Edits to a minibinder against gastrotropin

Target, gastrotropin: MAFTGKYEIESEKNYDEFMKRLALPSDAIDKARNLKIISEVKQDGQNFTWSQQYPGGHSITNTFTIGKECDIETIGGKKFKATVQMEGGKVVVNSPNYHHTAEIVDGKLVEVSTVGGVTYERVSKKLA

Starting binder: SDEQRRVVIEVLEEIARKTKNPKIREAAERLIEKVKKAKDPSPYVFILFFYPKLYYYLYYYSN

All structures, and all judgments of whether an edit helps, harms or preserves binding, are computed rather than measured.

Problem. Does the binder edit Phe49→Gln improve the fit to the target?

Solution. No, predicted binding is about the same, and the starting design remains the running best. In the binder's third helix, Phe49 lies against target Asn62, Phe64, Ile72 and Phe80. Glutamine keeps only Ile72 and Phe80, so the ring seems dispensable.

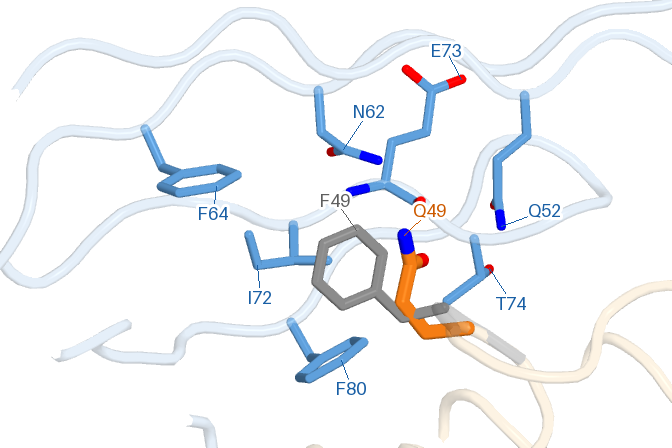
Phe49→Gln, with the old side chain gray, the new one orange, and target residues including Phe64, Ile72 and Phe80 blue. These views use one predicted model apiece and draw its polar contacts as dashes; the discussion ignores those that don't recur across predictions.

Problem. Does Pro43→Asn weaken or strengthen the binder's grip?

Solution. It weakens the predicted grip and is dropped. Early in the third helix, proline nestles against target Asn97, Tyr98 and Val115. The variant cannot be placed reliably, so lost rigidity and nonpolar packing are only possible causes.

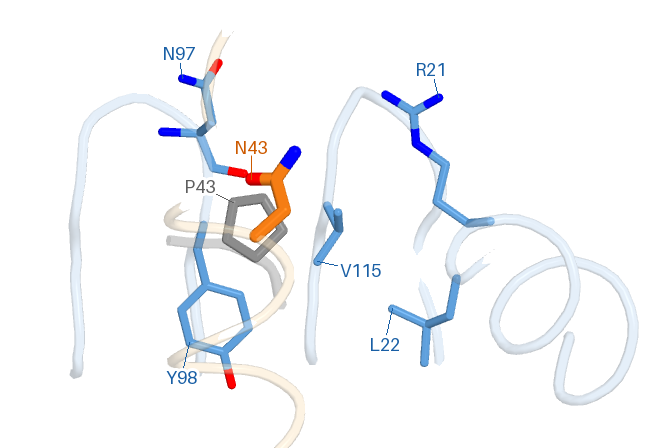
Pro43→Asn beside target Asn97, Tyr98 and Val115.

Problem. Would Phe46→Val + Ile47→Trp + Phe50→Asn mature affinity?

Solution. No, it erodes predicted affinity and is discarded. The original third-helix residues cover a largely hydrophobic target surface including Phe18, Leu22, Phe80, Val93 and Tyr98. Altered size and polarity may spoil that fit, but no trustworthy pose emerges and no single edit can be blamed.

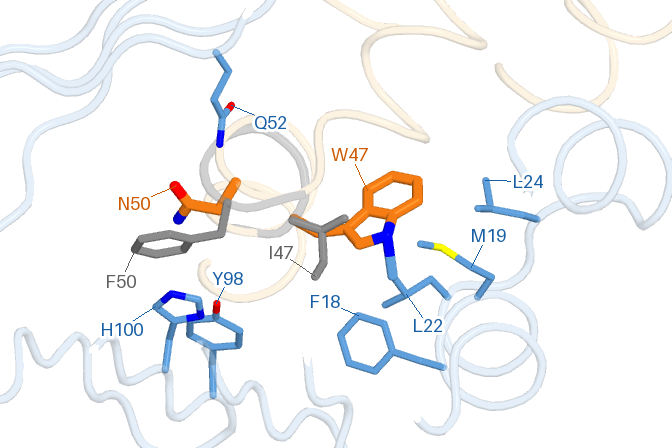
Phe50→Asn and Ile47→Trp among target Phe18, Leu22, Tyr98 and His100.

Problem. Would Asp40→Ile be worth keeping for binding?

Solution. No, predicted binding declines. This loop aspartate hydrogen-bonds to the side chain and backbone of target Asn97. Isoleucine's side chain cannot, a plausible cause, although the variant's pose is uncertain.

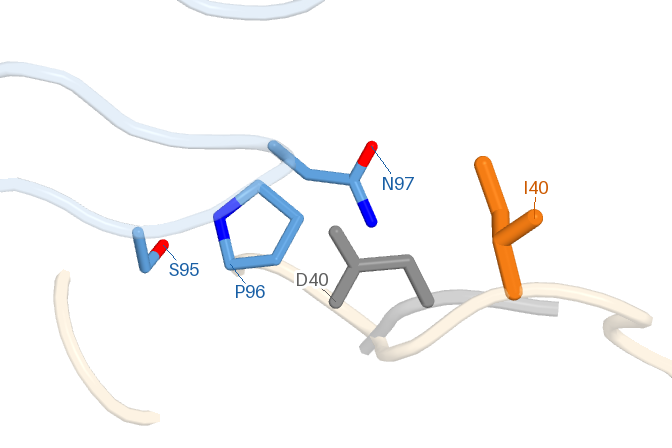
Asp40→Ile near target Ser95, Pro96 and Asn97.

Problem. Does Phe49→Trp + Lys53→Gln improve complementarity at the interface?

Solution. Yes, predicted binding improves, and this variant becomes the running best. The larger tryptophan leaves target Asn62 and reaches hydrophobic Val84 and Val93. In the binder's fourth helix, glutamine gives up lysine's salt bridge to target Glu12 and rests against target Ile37 and Tyr54. Fuller hydrophobic packing may help, but neither edit is tested alone.

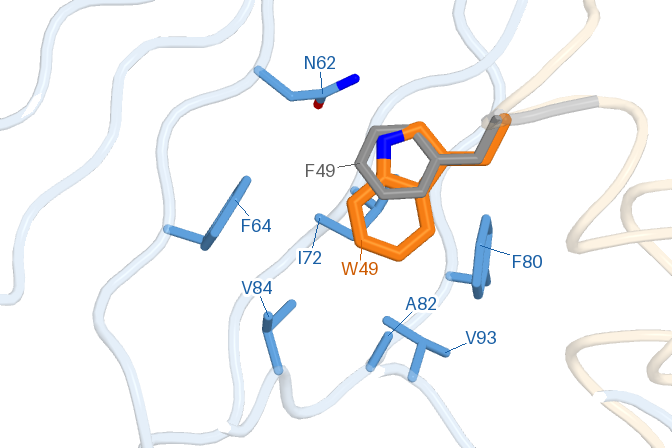
Phe49→Trp among target Phe64, Ile72, Val84 and Val93.

Problem. Does Val45→Leu + Phe50→Ile loosen or tighten the grip?

Solution. Neither, the modelled grip is essentially unchanged, so the running best stands. Leucine still meets target Phe80, and isoleucine retains target Val93, Tyr98 and His100, suggesting that binder position 50 need not be aromatic.

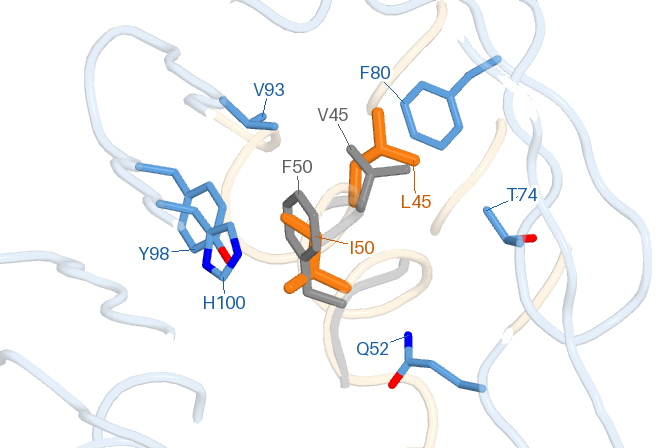
Phe50→Ile and Val45→Leu with target Phe80, Val93, Tyr98 and His100.

Problem. Would Leu54→Val count as an affinity-maturing edit?

Solution. Yes, predicted affinity rises greatly, and the edit is carried forward. In the running best, this fourth-helix leucine touches target Met19 and Leu24. Valine keeps both and adds Ala28, Ile29 and Ala32, perhaps because a shorter side chain seats more snugly against that target helix. Elsewhere, binder Glu10 gains a salt bridge to target Lys78.

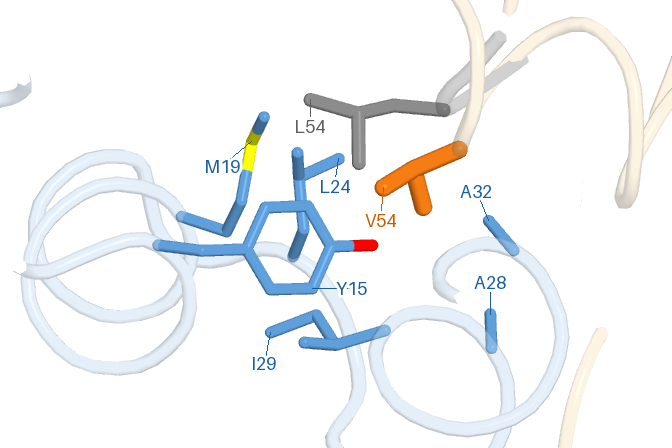
Leu54→Val among target Met19, Leu24, Ala28, Ile29 and Ala32.

Problem. If Phe50→Leu + Tyr51→Val + Tyr61→Glu were adopted, would it be worth keeping?

Solution. Yes, computed binding improves, giving a new running best. Leucine preserves packing with target Val93, Tyr98 and His100. Valine, in the adjoining loop, keeps target Phe18 and Tyr120 but loses tyrosine's hydrogen bonds to His100 and Ser113. Glutamate only grazes target Gly56, where tyrosine engaged Leu35 and Pro55. These contacts do not readily explain the gain, which belongs to the edits jointly.

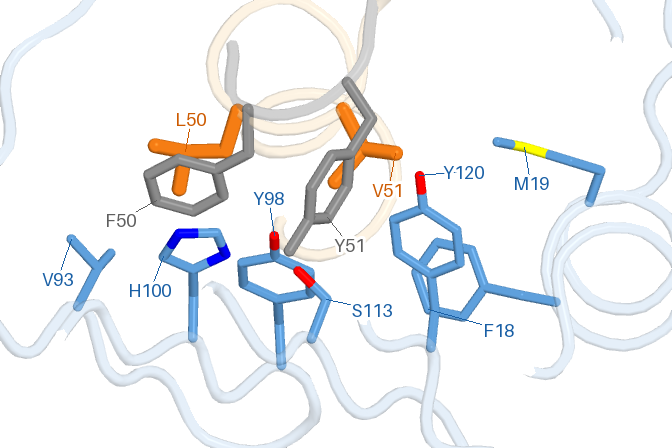
Tyr51→Val and Phe50→Leu with target Phe18, Tyr98, His100 and Tyr120.

Problem. Does Gln53→Arg make the interface more complementary?

Solution. No, predicted binding holds level, and glutamine stays. It hydrogen-bonds to target Glu12, Tyr120 and Arg122, whereas arginine forms a salt bridge with Glu12 and bonds to Tyr120 and the backbone of target Arg33. One polar network apparently substitutes for another.

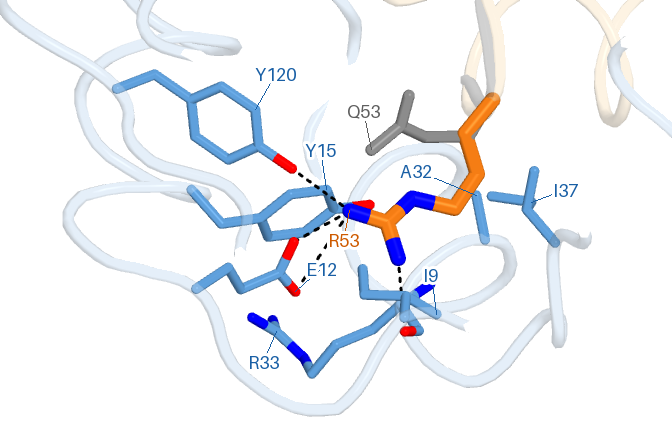
Gln53→Arg near target Glu12, Arg33 and Tyr120.

Problem. Does Glu3→Met + Trp49→Phe + Gln53→Ile weaken or strengthen the hold on the target?

Solution. It weakens the predicted hold severely and is rejected. In the running best, binder Glu3 bonds to the backbone of target Lys81, tryptophan meets target Phe64, Ile72 and Val93, and glutamine supplies its polar network. Isoleucine may leave those polar partners unsatisfied, but with combined edits and no dependable pose, that is conjecture.

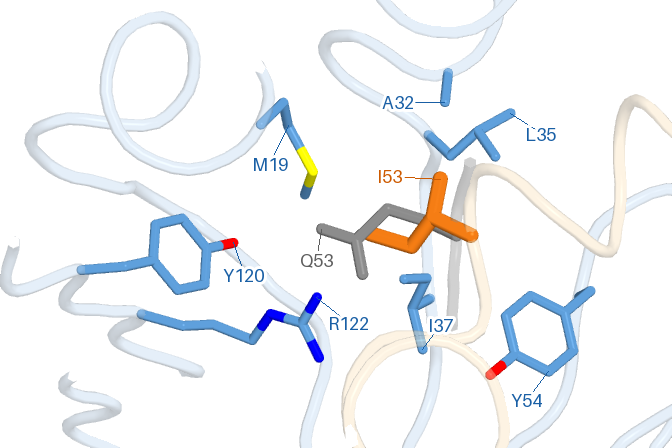
Gln53→Ile near target Ile37, Tyr120 and Arg122.

Problem. Is Ile47→Ala + Val51→Phe an affinity-maturing change?

Solution. No, predicted affinity falls sharply, and the running best stands. Alanine keeps target Leu22 but loses Phe18 and Tyr98. Phenylalanine adds target Met19, Ser113 and Arg122, while binder Gln53 loses its bond to target Glu12. The ring may crowd that polar site.

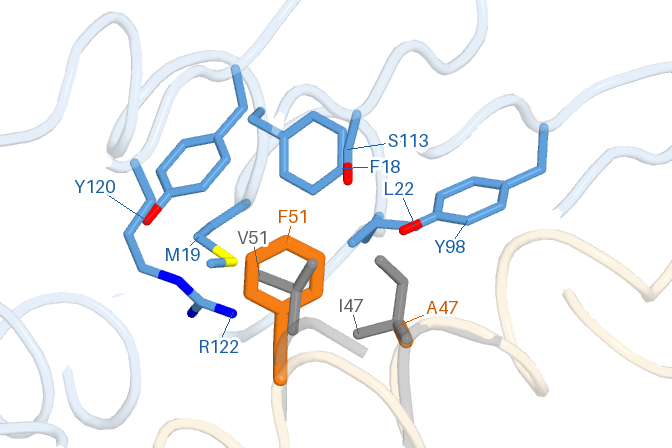
Val51→Phe and Ile47→Ala with target Phe18, Leu22, Tyr120 and Arg122.

Problem. Would Ala27→Glu be worth adopting?

Solution. Not especially; predicted binding barely changes, and alanine stays. Either residue, on the binder's second helix, touches target Pro25, and the added charge finds no partner.

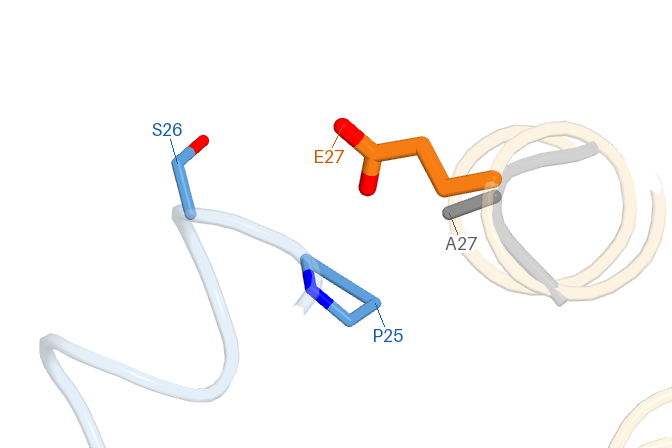
Ala27→Glu beside target Pro25 and Ser26.

Problem. Does Asp40→Leu + Tyr56→Ala + Tyr60→Met improve the fit?

Solution. No, modelled binding worsens greatly, and the variant is set aside. Leucine forfeits the hydrogen bonds to target Asn97. Both fourth-helix tyrosines lean on target His58 and Ile75, whereas alanine reaches only target Tyr54 and methionine merely brushes target Leu35. Polar and packing losses may both contribute.

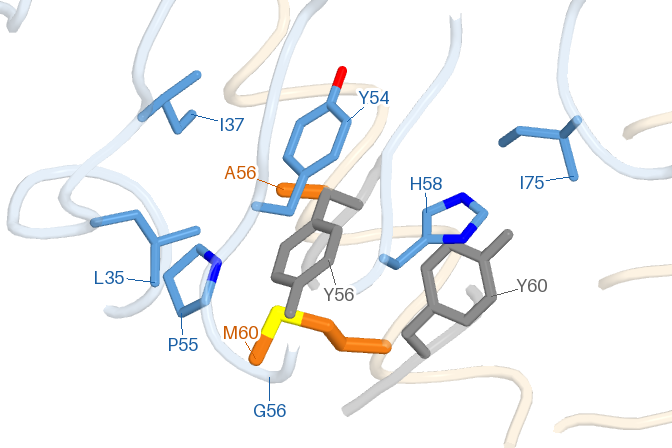
Tyr56→Ala and Tyr60→Met with target Leu35, Tyr54, His58 and Ile75.

Problem. Does Tyr56→Arg weaken or strengthen the grip?

Solution. Neither, the expected grip is much the same, and tyrosine stays. Arginine loses target Leu35, His58 and the bond to Gly56's backbone but keeps Tyr54 and Ile75. Its long side chain may replace enough of the ring's packing.

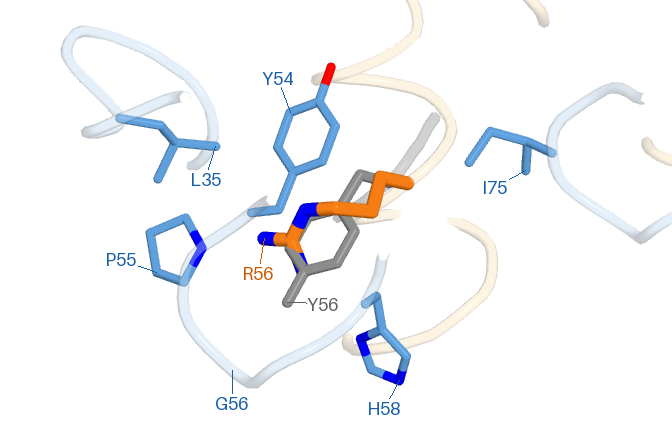
Tyr56→Arg near target Tyr54, His58 and Ile75.

Problem. Would Ile47→Ala alone mature affinity?

Solution. No, predicted affinity stays flat, and isoleucine is retained. Alanine again loses target Phe18 and Tyr98, at little apparent cost. The earlier steep decline therefore points to Val51→Phe, either itself or in combination with this edit.

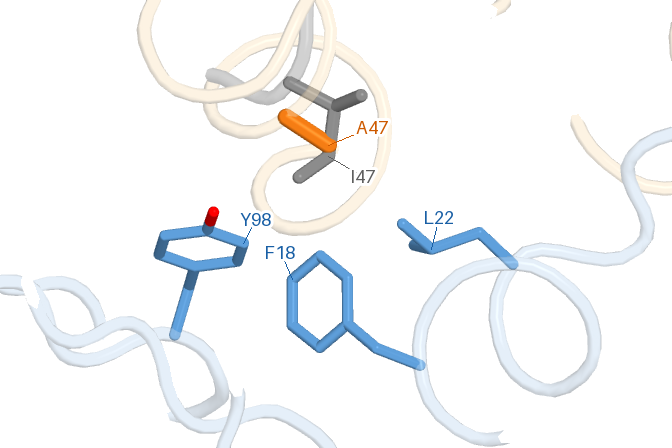
Ile47→Ala beside target Phe18, Leu22 and Tyr98.

Problem. If Pro43→Tyr were adopted, would it be worth keeping?

Solution. No, predicted binding declines steeply. Tyrosine retains target Asn97 and Val115 but loses Tyr98. Since asparagine also does poorly here, proline's compact shape or backbone constraint probably matters.

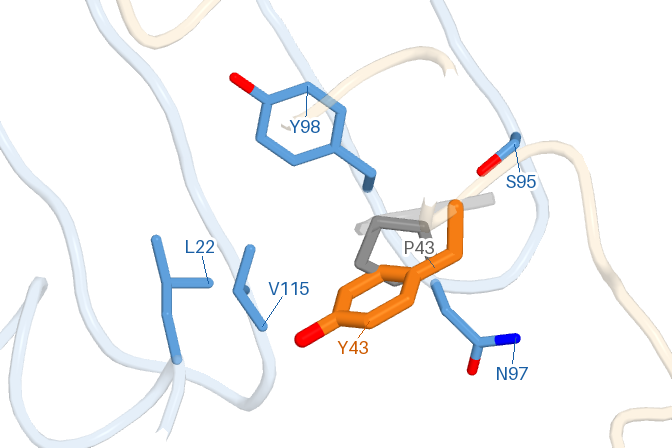
Pro43→Tyr near target Asn97, Tyr98 and Val115.

The best design overall carries Phe49→Trp + Phe50→Leu + Tyr51→Val + Lys53→Gln + Leu54→Val + Tyr61→Glu. Its interface is confidently modelled, and it is predicted to bind far better than the start.

Final binder: SDEQRRVVIEVLEEIARKTKNPKIREAAERLIEKVKKAKDPSPYVFILWLVPQVYYYLYYESN

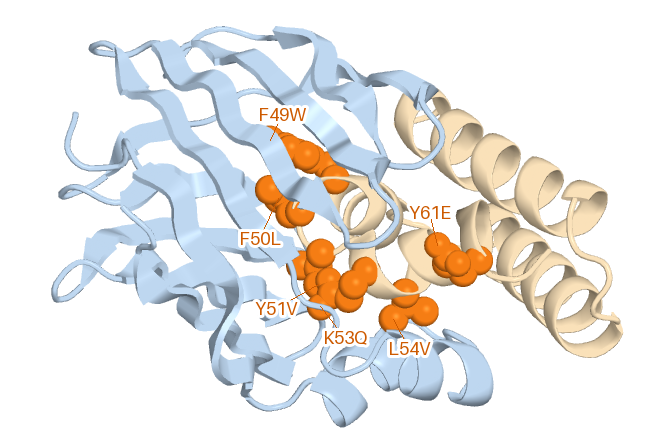
The final complex, with the target pale blue, the binder pale orange, and side chains that differ from the start as orange spheres.

Against gastrotropin, the predictions favor an interface carried by the binder's third and fourth helices and their neighboring loops. The clearest preference is for compact Val54 against target Ala28, Ile29 and Ala32. Hydrophobic Trp49, Leu50 and small Val51 also suit the binder, as does a hydrogen-bonding glutamine or arginine at 53 facing target Glu12, though the gains at these positions come from combined edits. Binder Asp40 and Pro43 are best preserved beside target Asn97.

Binder positions 27, 45, 47 and 56 tolerate glutamate, leucine, alanine and arginine respectively. The predictions disfavor a hydrophobic residue at 40, replacing the proline at 43 and, less certainly, phenylalanine at 51, a nonpolar residue at 53, or removing the tyrosines at 56 and 60 together.